Biochemist: The target is a Deferribacterales phosphoesterase, possibly just one domain: MPKIAIISDSHDNLLNLEKCVKYLNDIKVDFLFHCGDIVSPFSLKILNELNCDYRAVFGNNDGEWLLLNQVSKGKIFKPPYYFELFNKKFILFHEGDIANYIDDSIDYVFYGHTHKTYFEKKGSQLIVNPGSLAGYLTDKPTFATLDLESNMLEIINVDTI

The starting minibinder has 90 residues: SPKINRLVRPVRTADGQDFVIEAKFQDGRFPVSVEKEDGHIIFFSAKDEAEVRRMLRAGLRRSRVFEGVDPDALVAVAAAMVRILRASQQ

Structure prediction before any mutation:
């Protein structure tokens, strides 16, 4: 059954991103979502080492739009970004101020920006902020994995993997 | 009696690791999170106590970052929390 990853706010922490990509490849995740603040194409070169495909949204610190688009081969979008995968409906934001008001036909709402983990089940809808992969000015650098069959979410501290 | 919609309990497992369990009653279901001291979290939503026991045990067994954690105390406490929450709704 498909397992996906949710990461955000990696802010060119290339070491944490490398640890994350290695971990996700080792557990064979099927897809990754990045909720923004990637910053430079160097980070995308590391993401391109994933064994799975990915989609991302631009964050407020993502200024190199042409290079980011080129290196990602068109996989980074302006939020809100709607995507269907594995018969599930996703919407991605960077800023999550309306994340709790998204129509209940959407299965998963992912966002970033705050650098704080958040997860809530609202009816059949799951809302997730994976925290900051960079971990700058936060307690811990984190990312998330989600099993799409069970809806079991894990928050993972990068410092311990 | 007022309804209880959320409980939080610290748990120490037999192997000496510390956790915090949060369980809620929301929309007819029981969202449950288990947070390890180092910040790793498992979260799921269950329909009843039996599903809490099954999902938490399976999650602890399958998780790379929860490897080696003794599930018994965590499962027992989470199940009891869900029993209390459900009883409070009646």
């Amino acid at each position: 059954m498909p397992k996906i990853a949710i990461i955000s706010d990696s802010h060119d922490n290339l070491l944490n991103l490398e640890k994350c990509v290695k971990y996700l490849n080792d557990i064979k995740v099927d897809f990754l979502f990045h909720c923004g603040d990637i910053v430079s194409p160097f980070s995308l070169k590391i993401l391109n080492e994933l064994n799975c495909d990915y989609r991302a949204v631009f964050g407020n610190n993502d200024g190199e739009w042409l290079l980011l688009n080129q290196v990602s081969k068109g996989k980074i979008f302006k939020p809100p970004y709607y995507f269907e995968l594995f018969n599930k409906k996703f919407i991605l934001f960077h800023e999550g101020d309306i994340a709790n008001y998204i129509d209940d036909s959407i299965d998963y709402v992912f966002y970033g920006h705050t650098h704080k983990t958040y997860f809530e089940k609202k009816g059949s809808q799951l809302i997730v902020n994976p925290g900051s992969l960079a971990g700058y000015l936060t307690d811990k650098p984190t990312f998330a994995t989600l099993d799409l069959e069970s809806n079991m979410l894990e928050i993972i501290n990068v410092d311990t993997i | 009696s007022p309804k209880i919609n959320r409980l939080v309990r610290p748990v120490r497992t037999a192997d000496g690791q510390d956790f915090v369990i949060e369980a809620k009653f929301q929309d007819g279901r029981f969202p449950v999170s288990v947070e390890k001291e180092d910040g790793h979290i498992i979260f799921f939503s269950a329909k009843d106590e039996a599903e809490v026991r099954r999902m938490l045990r399976a999650g602890l067994r399958r998780s790379r970052v929860f490897e080696g954690v003794d599930p018994d105390a965590l499962v027992a406490v989470a199940a009891a929390m869900v029993r209390i929450l459900r009883a409070s709704q009646q």

Where does it sit?

Structural biologist: Its fourth strand pairs with a target strand, binder I41 and F43 making backbone hydrogen bonds to target I155 and L153. Side chains also reach the target's F119, K121 and M152. All structures and outcomes here are computed predictions, with no binding measured.

Biochemist: So if I introduce G to W at position 39 and H to D at position 40, does predicted binding go down?

Structural biologist: Yes, sharply. On the fourth strand, W39 gains packing against target K140. D40 keeps histidine's hydrogen bonds but trades packing on target I156 and N157 for T160. Either replacement could be responsible.

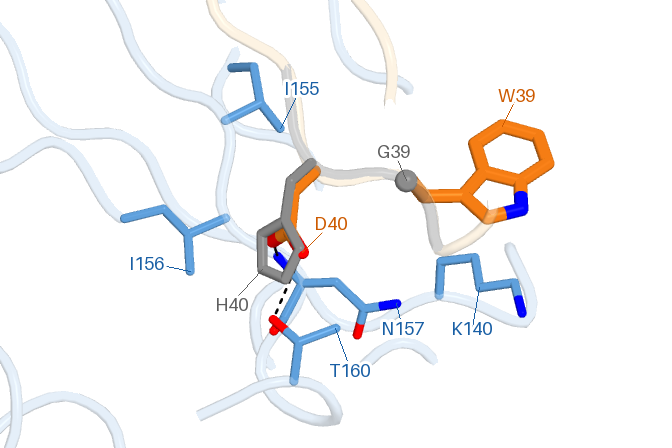
Replacements W39 and D40 near target K140, I156, N157 and T160, with old side chains gray, new ones orange and target residues blue. Here and below, any dashes link polar atoms that lie close in one sampled model; the description keeps to bonds found in a majority of the models.

Biochemist: Are F to A at position 43 and M to L at position 55 likely to strengthen binding?

Structural biologist: No, they are predicted to weaken it. Alanine keeps the strand pairing and touches target F119, but loses packing against L126 and L153, probably leaving that hydrophobic patch underfilled. Helix position 55 still meets target M152.

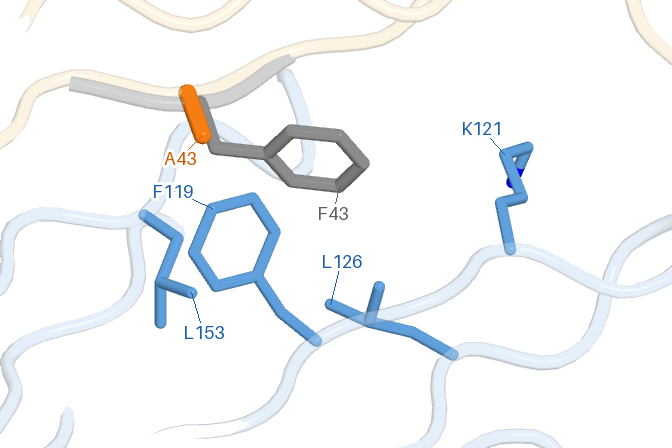
F to A at position 43, beside target F119, L126 and L153.

Biochemist: Do D to S at position 27 and F to M at position 44 raise, lower or preserve predicted binding?

Structural biologist: They lower it greatly. Serine loses the loop's hydrogen bond to target G123, while methionine still meets M152. Binder S33 and I41 also leave target F119, suggesting a wider shift.

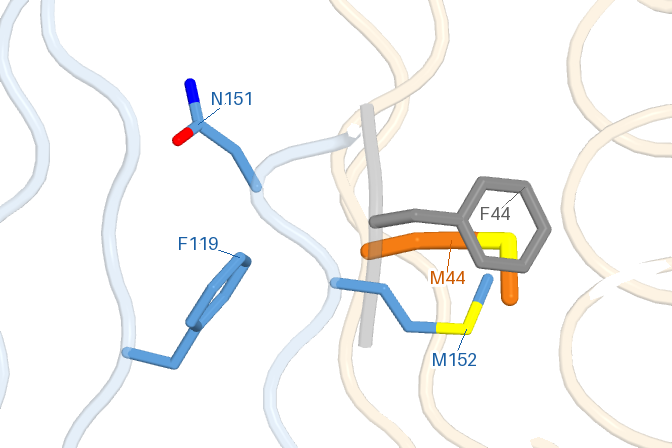
F to M at position 44, near target F119, N151 and M152.

Biochemist: Are S to D at position 45 and F to L at position 66 neutral for binding?

Structural biologist: No, they are predicted to help, and both enter the working design. Serine simply rests against target K121; aspartate adds a salt bridge, a plausible source of the gain. However, loop position 66 also loses a glancing contact with target E154, and binder H40 shifts from target N157 and T160 to E154.

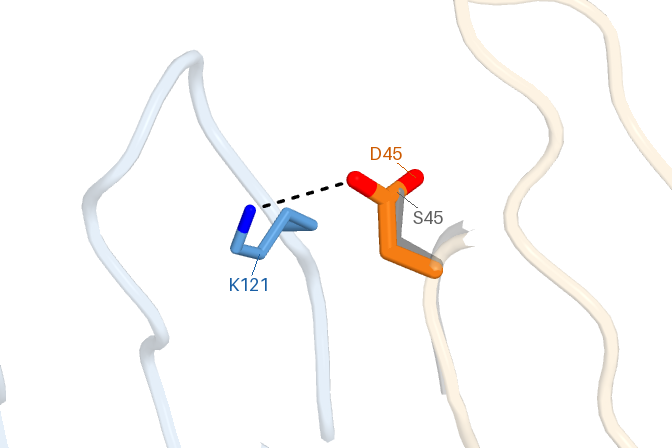
S to D at position 45, beside target K121.

Biochemist: If I introduce G to E at position 59 and R to Q at position 64, does modelled binding fall?

Structural biologist: Yes, steeply. E59 on the helix gains packing against target M152 but approaches E154, which may repel it. Glutamine gives up arginine's packing against target Y23.

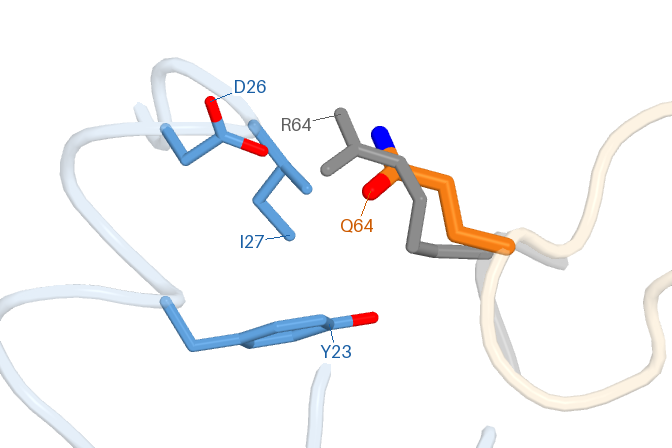
R to Q at position 64, near target Y23, D26 and I27.

Biochemist: Are D to S at position 38 and I to M at position 41 likely to help?

Structural biologist: No, predicted binding weakens. Serine keeps the loop's backbone bond to target N157 but no longer rests on T160. Methionine adds target L153 to isoleucine's partners, F119 and I155, so extra contact doesn't guarantee improvement.

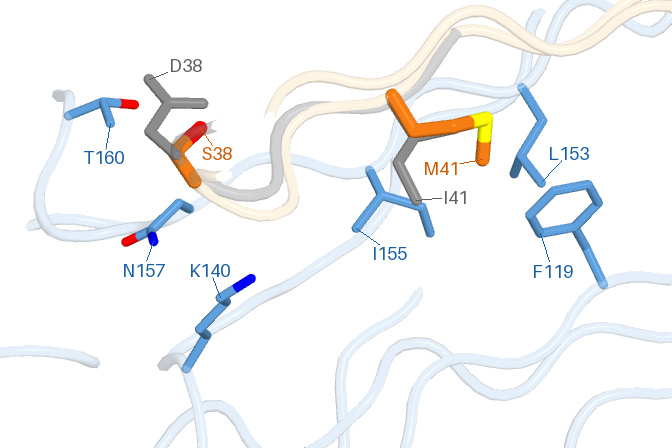
Replacements S38 and M41, with target F119, L153, I155, N157 and T160.

Biochemist: Do Q to E at position 26 and D to H at position 38 raise, lower or preserve expected binding?

Structural biologist: They lower it. On the second strand, glutamate lacks glutamine's hydrogen-bond donor, which may explain a lost bond to target K121's backbone. Histidine exchanges packing on target T160 for K140.

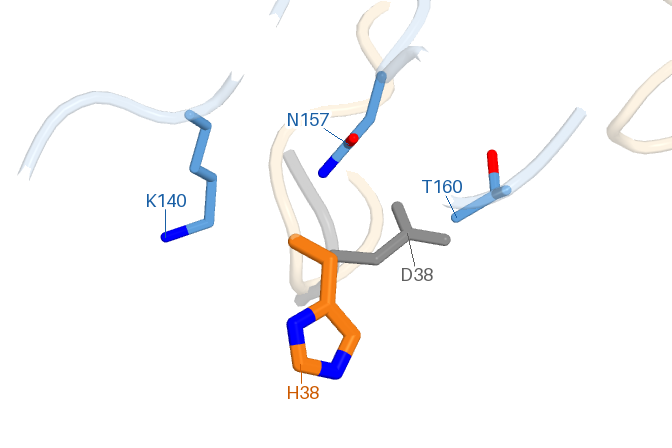
D to H at position 38, near target K140, N157 and T160.

Biochemist: Is a round with D to Q at position 27 and H to K at position 40 neutral?

Structural biologist: No, it is predicted to be very detrimental. Glutamine retains the bond to target G123. Lysine loses histidine's hydrogen bond to target E154 and its packing against E154 and I156, making it the likelier cause.

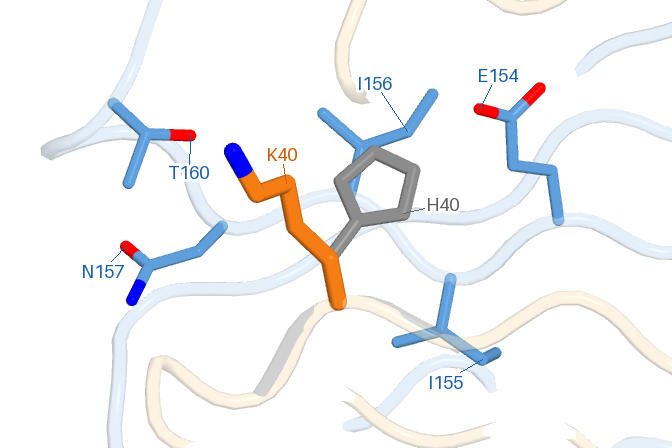
H to K at position 40, near target E154, I156 and N157.

Biochemist: With F to A at position 43 and S to T at position 63, does computed binding drop?

Structural biologist: Yes, a long way. Threonine preserves the loop's hydrogen bond to target E154, while alanine again loses packing on L126 and L153. Both rounds with A43 suggest that the ring matters, though neither isolates it.

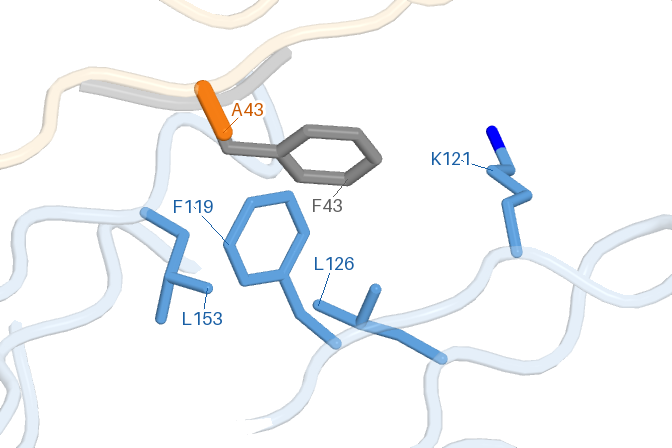
F to A at position 43, with target F119, L126 and L153.

Biochemist: Are I to V at position 41 and F to E at position 44 likely to strengthen binding?

Structural biologist: No, the prediction is much weaker binding. Valine keeps isoleucine's contacts, but glutamate only grazes target M152, where phenylalanine packs. A charge probably suits that hydrophobic surface poorly.

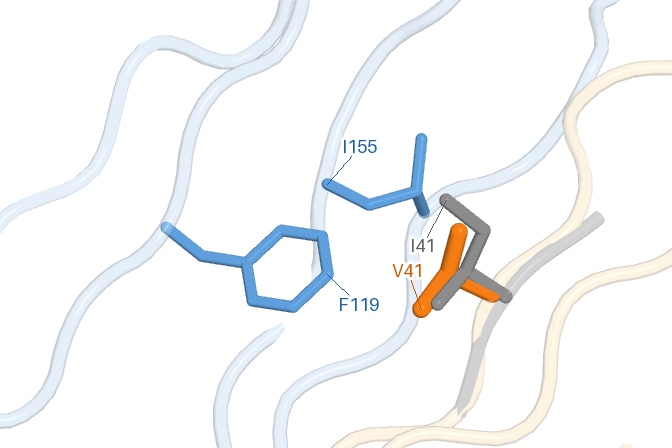
I to V at position 41, beside target F119 and I155.

Biochemist: Does I to V at both positions 41 and 42 raise, lower or preserve predicted binding?

Structural biologist: It roughly preserves it, and the working design stays unchanged. The smaller hydrophobic side chains still reach target F119, I155 and M152. That points to E44 as the previous round's main problem.

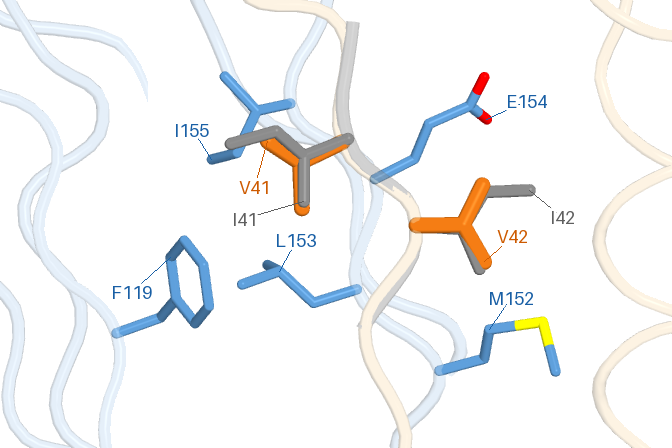
Replacements V41 and V42, with target F119, M152 and I155.

Biochemist: Are S to P at position 33 and I to R at position 42 neutral?

Structural biologist: No, predicted binding suffers badly. The original residues lie against target F119 and M152 respectively, but the variant cannot be placed reliably, so its contacts are unknown. Proline may disrupt the third strand, or arginine may fit the hydrophobic site poorly.

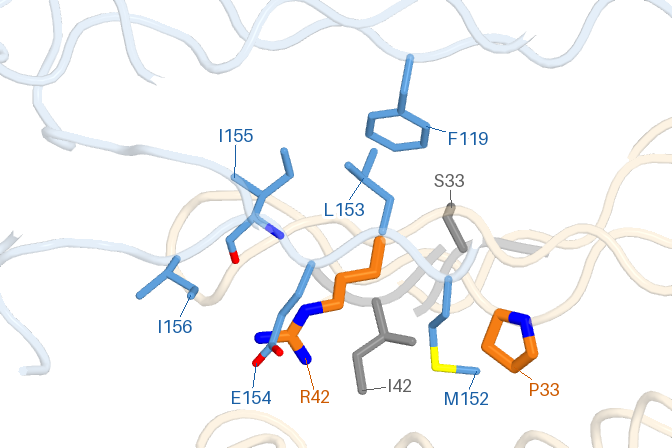
Replacements P33 and R42 overlaid on the working design's pose, near target F119 and M152.

Biochemist: If I introduce H to N at position 40 and D to W at position 45, does predicted binding go down?

Structural biologist: No, it goes up, and both join the working design. Asparagine swaps histidine's contacts with target E154 and I156 for hydrogen bonds to T160 and the N157 backbone. Tryptophan forfeits the salt bridge but spreads across target K121, L126 and N151. Binder K24 also gains a salt bridge to target E120.

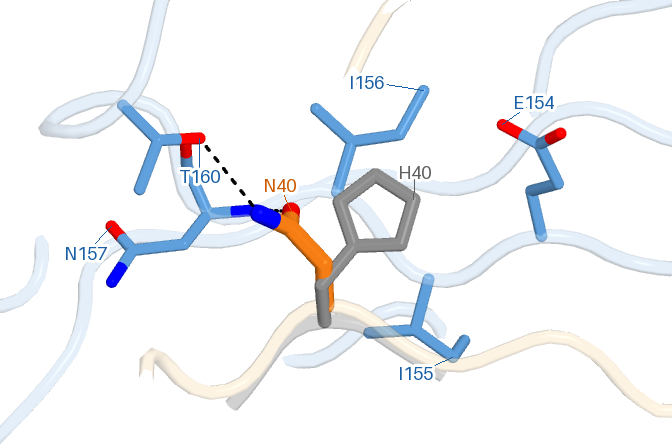
H to N at position 40, near target E154, N157 and T160.

Biochemist: Are D to E at position 27 and W to D at position 45 likely to strengthen binding?

Structural biologist: No, they are predicted to be about neutral, and neither is kept. Glutamate maintains the bond to target G123, and aspartate trades tryptophan's broad packing for the K121 salt bridge. This hints that N40 drives the preceding gain.

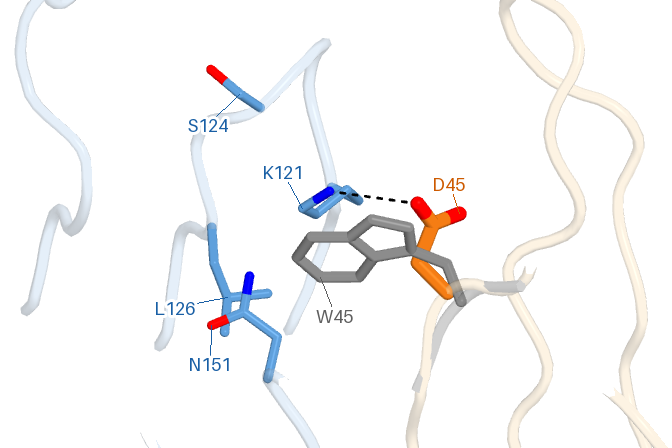
W to D at position 45, near target K121, L126 and N151.

Biochemist: Do W to D at position 45 and M to R at position 55 raise, lower or preserve modelled binding?

Structural biologist: They roughly preserve it, so the working design stands. Aspartate again replaces packing with a salt bridge to target K121. Arginine leaves target M152 and hydrogen-bonds to the S150 backbone, perhaps a comparable exchange.

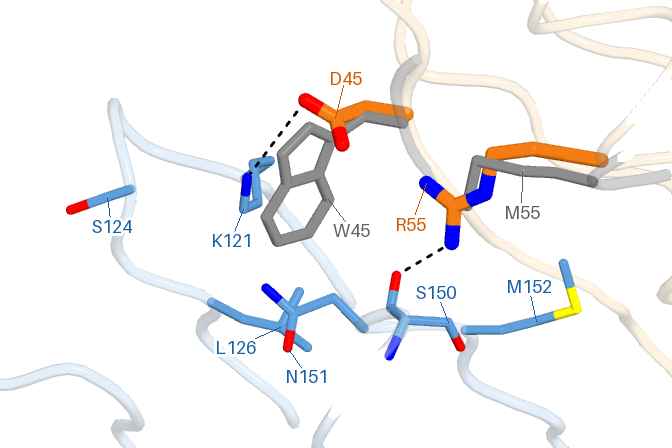
Replacements D45 and R55, with target K121, S150 and M152.

Biochemist: Which design comes out best overall?

Structural biologist: The one carrying N40, W45 and L66, predicted to be far better than the start: SPKINRLVRPVRTADGQDFVIEAKFQDGRFPVSVEKEDGNIIFFWAKDEAEVRRMLRAGLRRSRVLEGVDPDALVAVAAAMVRILRASQQ

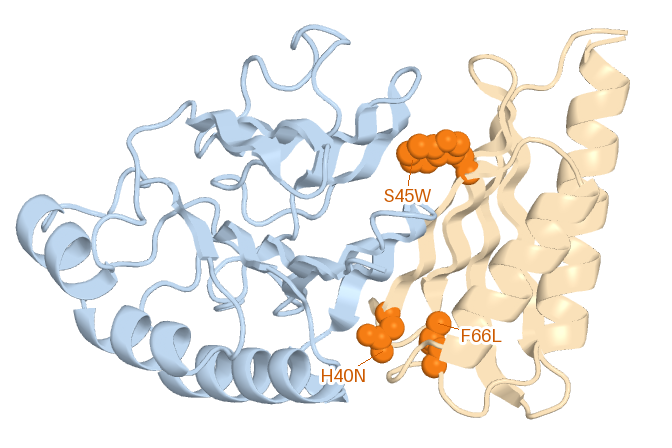
The final complex, with the target pale blue, the binder pale orange and side chains differing from the start as orange spheres.

Biochemist: What does this target want from a binder?

Structural biologist: The predictions favor a paired strand with hydrophobic side chains on both faces: isoleucine or valine at binder positions 41 and 42, and phenylalanine at 43 and 44, covering target F119, L126, M152, L153 and I155. At its ends, they favor a hydrogen-bonding asparagine at 40, and tryptophan or aspartate at 45 against target K121. Around it, they favor keeping binder Q26, D38 and R64, with aspartate or glutamate at 27.

Because replacements come in pairs, individual blame is tentative, but the predictions discourage alanine at 43, charges at 40, 42 or 44, proline at 33, and an acid at 59 near target E154.